The target is a single-stranded DNA-binding protein: MQQIPVDTNGATLMVATPPQPKYSNPKTQERAADRGTGELLSTLDVLFVKDGNAEVVRVAVAESAISGELPMGAPVALTGLIARPWENEFNGQKRHGISFRAVAVMAVDAGGSKNIKAA

The starting binder is a nanobody (VHH): QVQLVESGGGVVQPGRSLRLSCAASGFTSIIIIMGWYRQAPGKQRELVARIIILASETNYADSVKGRFTISRDNSKNTMYLQMNSLKPEDTAVYYCAAKALIRGTLSPPHWGQGTQVTVSS

The site lies mostly on the target's strands, where Met14, Ala16, Leu47, Val49 and Val56 offer a nonpolar surface, joined by Met72 from a loop. It also includes the target's charged Asp45, Glu55 and Arg58. The nanobody meets it with all three binding loops, CDR1, CDR2 and CDR3. Numbering is sequential along each chain and follows no antibody scheme.

All structures and binding outcomes here are computed predictions, with no affinity measurements behind them. Every replacement is made in the binder, starting from the best design so far, called the template.

## Variant 1: Ile30→Pro

Ile30 in CDR1 rests against the target's Met72. What happens when proline takes its place?

Result: The variant is predicted to bind much more tightly and becomes the template. Pro30 keeps the Met72 contact, and the binder's Leu106 gains one with target Ala54. The nanobody may settle differently without the isoleucine, though the local contacts do not explain so large a gain.

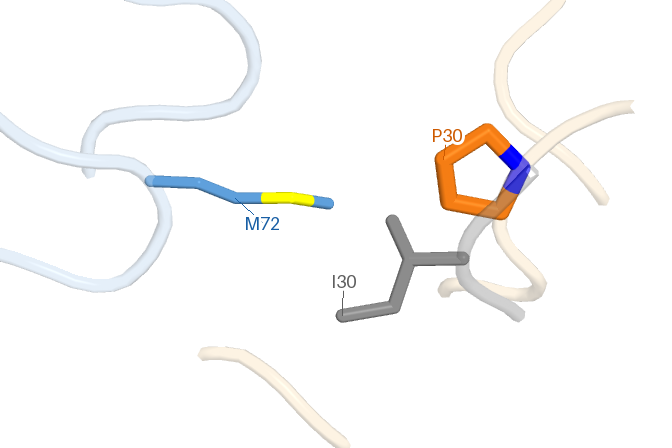
Ile30→Pro beside target Met72, with the old side chain gray, the new one orange and target residues blue. In every panel, a dashed line is a polar contact in that particular model; the text goes by what most predictions agree on, which may be fewer bonds.

## Variant 2: Ala55→Phe

Ala55 in CDR2 only grazes target Thr12, Met14 and Leu47. How does an aromatic ring fare here?

Result: The calculation strongly disfavors it and finds no reliable binding arrangement. The ring probably needs more room than this spot offers.

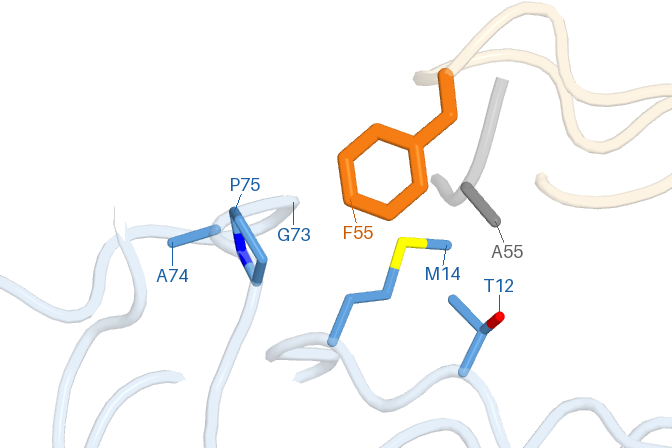
Ala55→Phe with target Thr12, Met14, Gly73, Ala74 and Pro75.

## Variant 3: Leu101→Tyr + Arg103→Glu

In CDR3, Leu101 lies against target Ala16 and Val56, while Arg103 brushes target Arg58. What follows from pairing a larger ring with a charge reversal?

Result: Much weaker binding is predicted, and the nanobody cannot be placed with confidence. Glutamate might be expected to suit a nearby arginine, which casts suspicion on tyrosine's bulk, but the two effects cannot be separated.

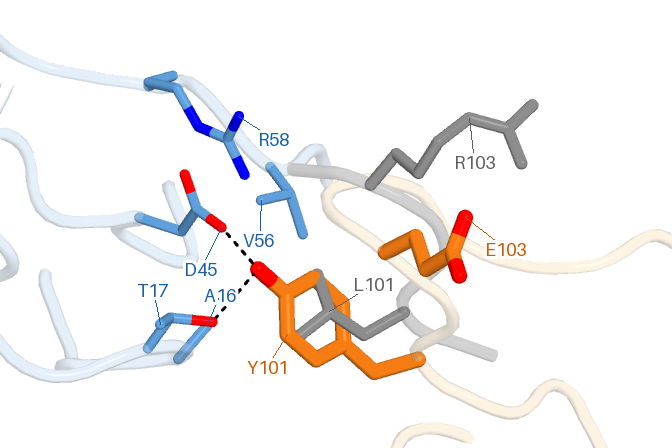
Leu101→Tyr + Arg103→Glu with target Ala16, Thr17, Asp45, Val56 and Arg58.

## Variant 4: Arg50→Ser + Ala55→Ile

Arg50 in CDR2 hydrogen-bonds to the backbone of target Gly52, and Ala55 sits lightly by target Thr12, Met14 and Leu47. What if the first shrinks while the second grows?

Result: This pair is heavily disfavored by the calculation, leaving no trustworthy model of the complex. Serine is probably too short to reach Gly52, and isoleucine may crowd the surface. Either could account for the loss.

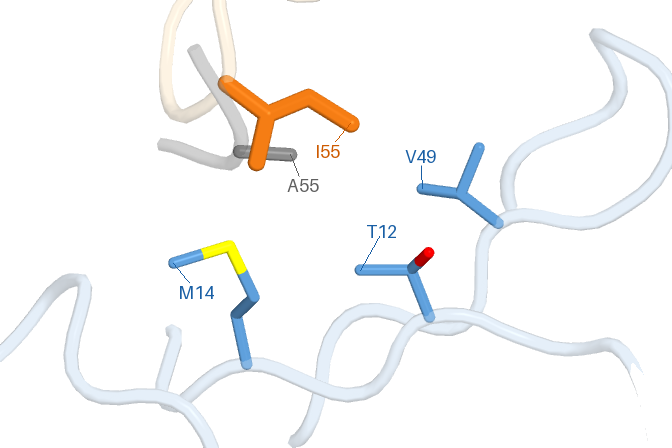
Ala55→Ile with target Thr12, Met14 and Val49.

## Variant 5: Ala55→Leu

Leucine is nonpolar like alanine but reaches farther. How does it compare with Ala55 and its faint contact with target Thr12, Met14 and Leu47?

Result: The variant is predicted to bind far more weakly. Leu55 does press against target Thr12, Met14 and Val49, but the binder's neighboring Leu54 loses its packing against target Ala16. Together with the other replacements at 55, this suggests that extra bulk disturbs how CDR2 sits.

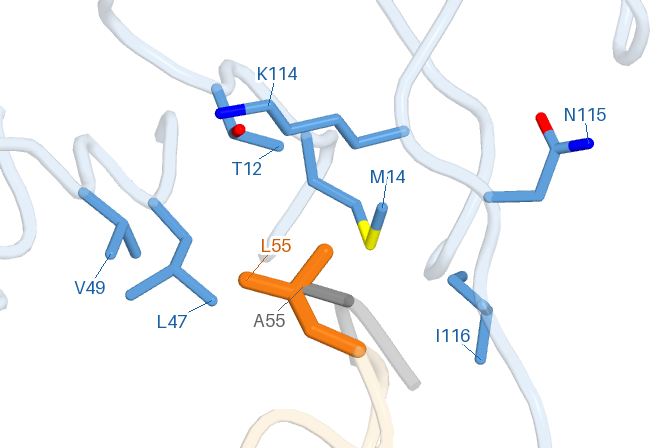
Ala55→Leu with target residues including Thr12, Met14, Leu47 and Val49.

## Variant 6: Leu101→Gly

The binder's Leu101 covers target Ala16 and Val56. What does removing its side chain do?

Result: Predicted binding is much weaker, and no dependable docking emerges. Since this replacement stands alone, it points to leucine itself as important, probably for burying that nonpolar patch. Glycine may also loosen the loop.

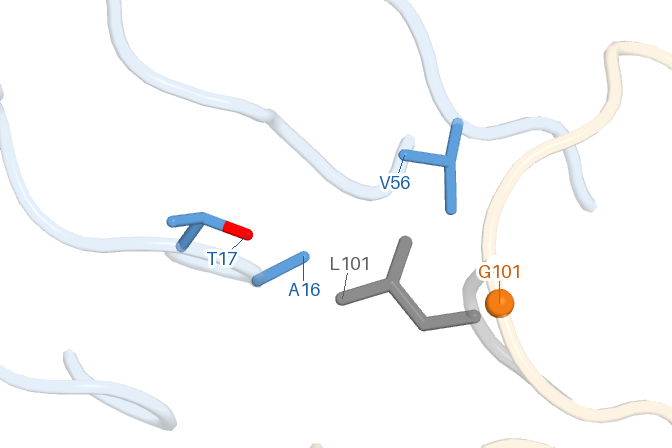
Leu101→Gly, overlaid on the template's pose, with target Ala16, Thr17 and Val56.

## Variant 7: Arg50→Tyr + Leu54→Tyr

Arg50 bonds to the backbone of target Gly52, while Leu54, also in CDR2, nestles among target Met14, Ala16, Leu47, Met72 and Gly73. How does tyrosine do at both positions?

Result: The calculation disfavors the pair by a wide margin and leaves the binder's placement uncertain. Tyrosine may be too large for leucine's niche, or unable to reproduce arginine's hydrogen bond. Neither can be singled out.

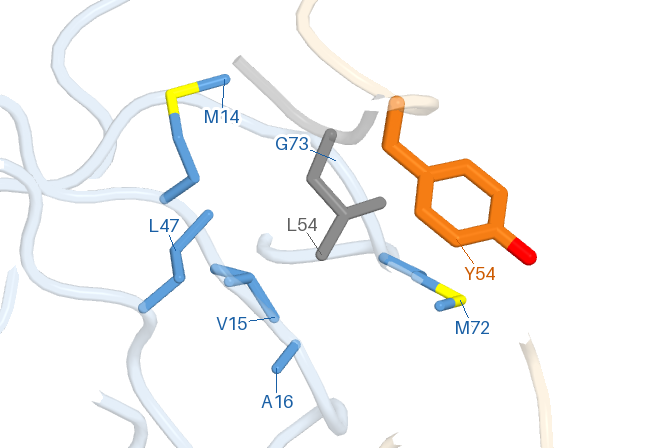
Leu54→Tyr, overlaid on the template's pose, with target Met14, Val15, Ala16, Leu47, Met72 and Gly73.

## Variant 8: Ile32→Arg

Ile32 in CDR1 leans on target Leu47. What is the effect of a long, positively charged side chain?

Result: The nanobody is predicted to bind much more weakly, with no convincing fit to the target. A likely reason is the cost of drawing a charge out of water and setting it against a nonpolar surface.

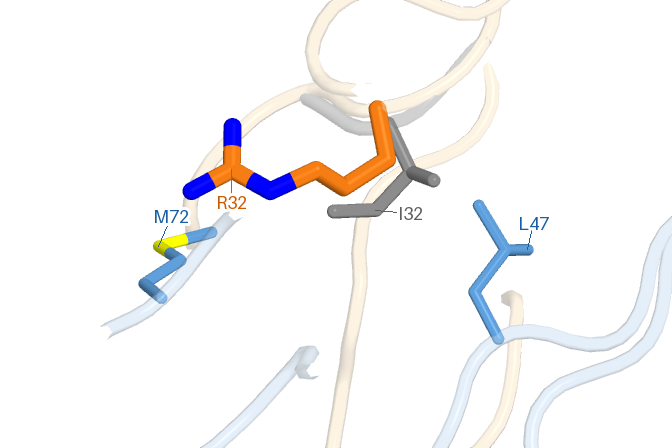
Ile32→Arg, overlaid on the template's pose, with target Leu47 and Met72.

## Variant 9: Ile32→Leu

Leucine has the same atoms as isoleucine but branches farther from the backbone. Does that matter where Ile32 meets target Leu47?

Result: The calculation favors leucine, which joins Pro30 in the template. Leu32 gives up the packing against Leu47 and only skims target Val56 and Met72, so the contacts do not explain the gain. Its shape may simply be easier to accommodate.

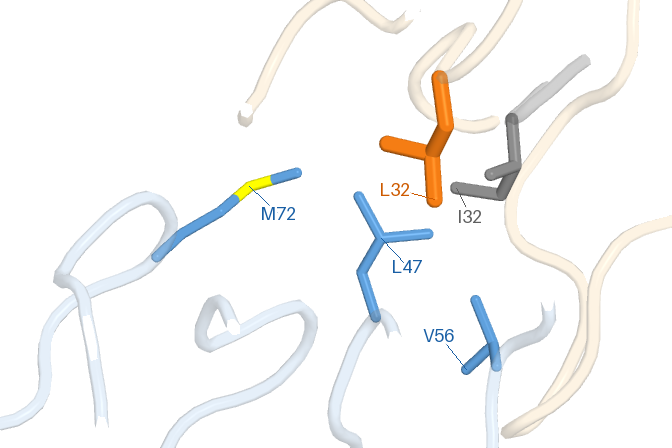
Ile32→Leu with target Leu47, Val56 and Met72.

## Variant 10: Ile52→Thr

Ile52 in CDR2 sits against target Val49. What changes with a smaller, more polar branched residue?

Result: Binding is predicted to be far weaker. The nanobody shifts, bringing Thr52 against target Met14. Binder Ile33 now meets target Leu47, binder Glu57 hydrogen-bonds to target Thr12, and binder Leu54 trades target Leu47 and Met72 for Pro75. Isoleucine seems to hold CDR2 in a position whose loss these new contacts cannot repay.

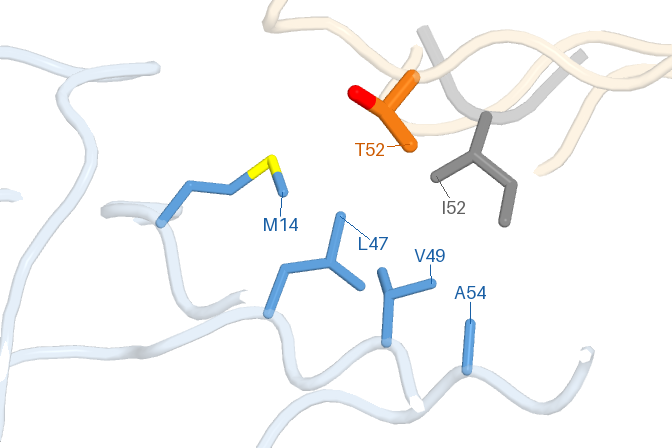
Ile52→Thr with target Met14, Leu47, Val49 and Ala54.

## Variant 11: Ile102→Gly + Thr105→Arg

In CDR3, Ile102 makes no consistent contact with the target, and Thr105 just reaches target Val56. What comes of removing one side chain and lengthening the other?

Result: This variant is predicted to bind more tightly, and both replacements enter the template. Gly102 lightly touches target Asp45, while Arg105 still only grazes Val56. Such faint contacts do not account for the improvement. A change in the loop's preferred shape is possible, but neither replacement can take the credit alone.

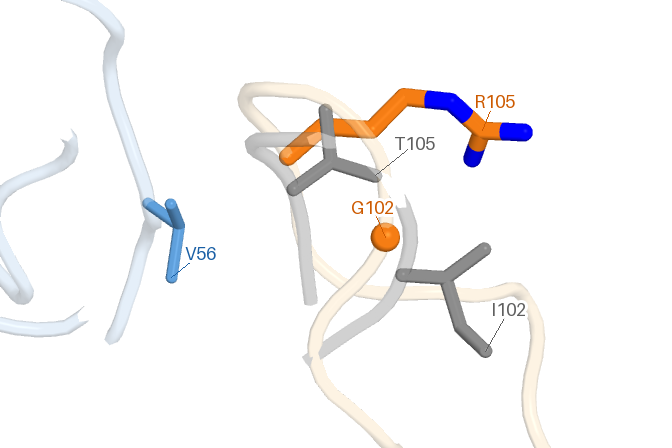
Ile102→Gly + Thr105→Arg with target Val56.

## Variant 12: Leu106→Val

Leu106 in CDR3 lies across target Glu55 and Val56. How does valine, one carbon smaller, compare?

Result: Valine is strongly disfavored by the calculation. It contacts the same target residues, so its partners alone offer no explanation. Leucine's longer reach may allow a snugger fit.

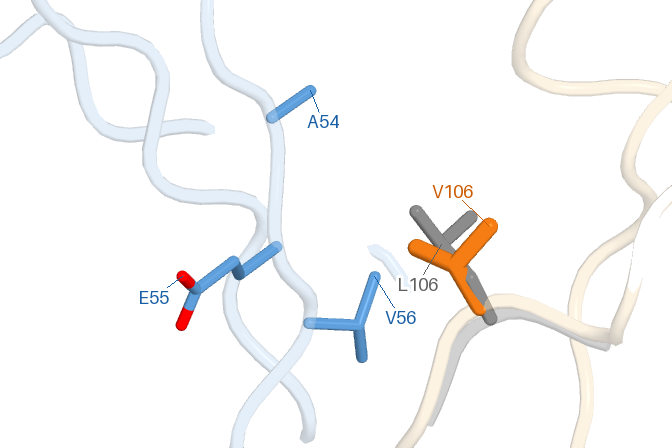
Leu106→Val with target Ala54, Glu55 and Val56.

## Variant 13: Arg50→Glu + Leu106→Gly

Arg50 donates a hydrogen bond to the backbone of target Gly52, and Leu106 rests on target Glu55 and Val56. What if the first reverses charge and the second loses its side chain?

Result: The pair is predicted to bind much more weakly, and the modelled complex is too uncertain to interpret. Charged glutamate cannot donate that bond, and glycine cannot supply leucine's packing, so both may contribute.

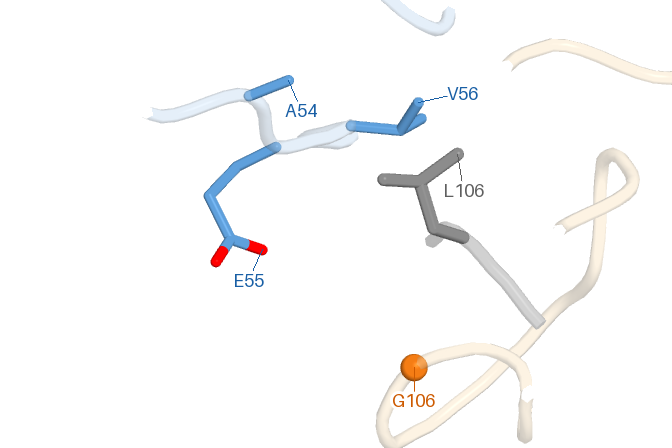
Leu106→Gly, overlaid on the template's pose, with target Ala54, Glu55 and Val56.

## Variant 14: Gly104→Glu

Gly104 in CDR3 makes glancing contact with target Asp45, Val56, Val57 and Arg58. How is an acidic side chain received?

Result: The calculation strongly disfavors it, even though Glu104 lies against Arg58 and forms a salt bridge with it. The loop may need glycine's small size or backbone freedom, and the target's Asp45 may repel the added charge. An attractive new contact need not improve the whole interface.

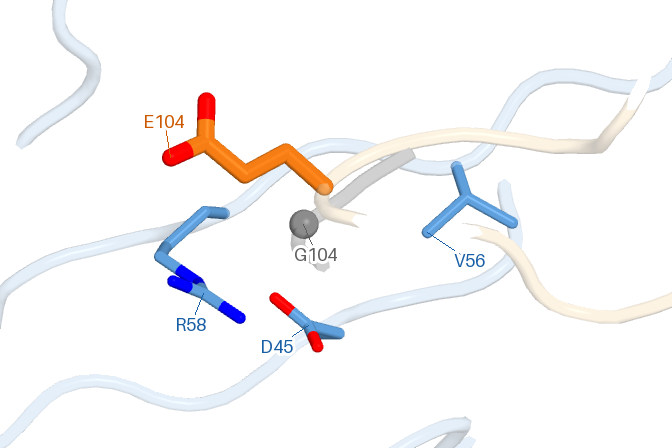
Gly104→Glu with target Asp45, Val56 and Arg58.

## Variant 15: Ser56→Tyr + Gly104→Thr

The binder's Ser56 in CDR2 brushes target Ile116, while Gly104 skims target Asp45, Val56, Val57 and Arg58. What do larger, uncharged residues do at these positions?

Result: Far weaker binding is predicted. Tyr56 makes only slight contact with target Ala118 and Ala119, as does Thr104 with target Val56 and Arg58. The outcome fits a preference for glycine at 104, although tyrosine may share the blame.

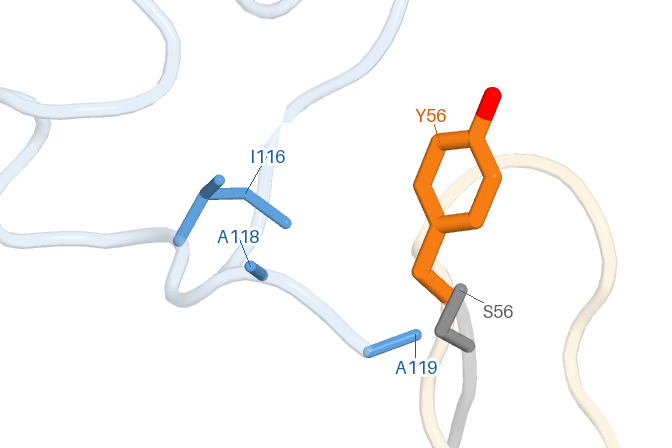
Ser56→Tyr with target Ile116, Ala118 and Ala119.

## Variant 16: Pro30→Tyr

Pro30 in CDR1 sits against target Met72. What happens with an aromatic side chain there?

Result: Predicted binding is about the same, and the template keeps proline. Tyr30 also rests against Met72. This position appears to accept quite different shapes, so proline's rigidity is unlikely to be the whole reason for its advantage over isoleucine.

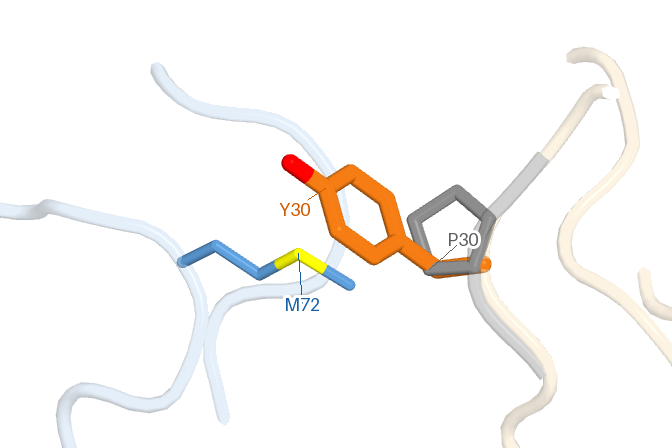
Pro30→Tyr with target Met72.

## The resulting design

The best design overall is variant 11: QVQLVESGGGVVQPGRSLRLSCAASGFTSPILIMGWYRQAPGKQRELVARIIILASETNYADSVKGRFTISRDNSKNTMYLQMNSLKPEDTAVYYCAAKALGRGRLSPPHWGQGTQVTVSS

It carries Ile30→Pro + Ile32→Leu + Ile102→Gly + Thr105→Arg and is predicted to bind much more tightly than the starting nanobody. Confidence in its modelled interface is moderate.

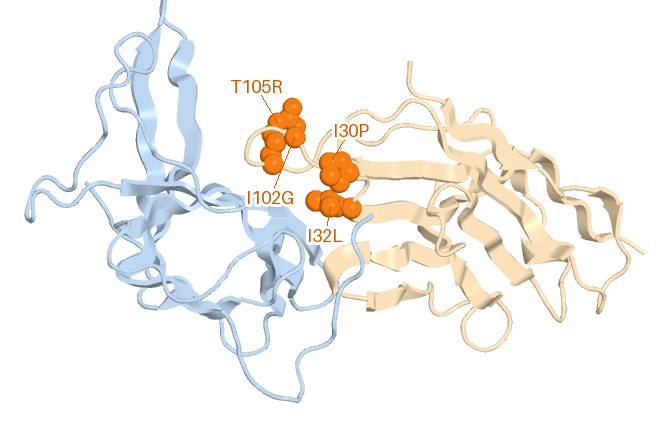
The whole final complex, with the target pale blue, the binder pale orange and side chains that differ from the start as orange spheres.

## What this target wants from a binder

The predictions favor medium-sized aliphatic side chains over the target's nonpolar strands. In CDR2, Ile52 covers target Val49 and Ala54, and Leu54 meets target Met14, Leu47 and Met72. In CDR3, Leu101 covers target Ala16 and Val56, and Leu106 lies on target Glu55 and Val56. The binder's Arg50 adds a hydrogen bond to the backbone of target Gly52 and looks worth keeping, though it is only ever replaced alongside another residue.

Around this core, the calculation favors proline or tyrosine at binder position 30, leucine at 32, alanine at 55, glycine at 104, and Gly102 with Arg105 as a pair. It argues against shrinking the side chains at 52, 101 or 106, placing arginine at 32, and adding bulk at 55 or 104, even where the larger residue makes new contacts.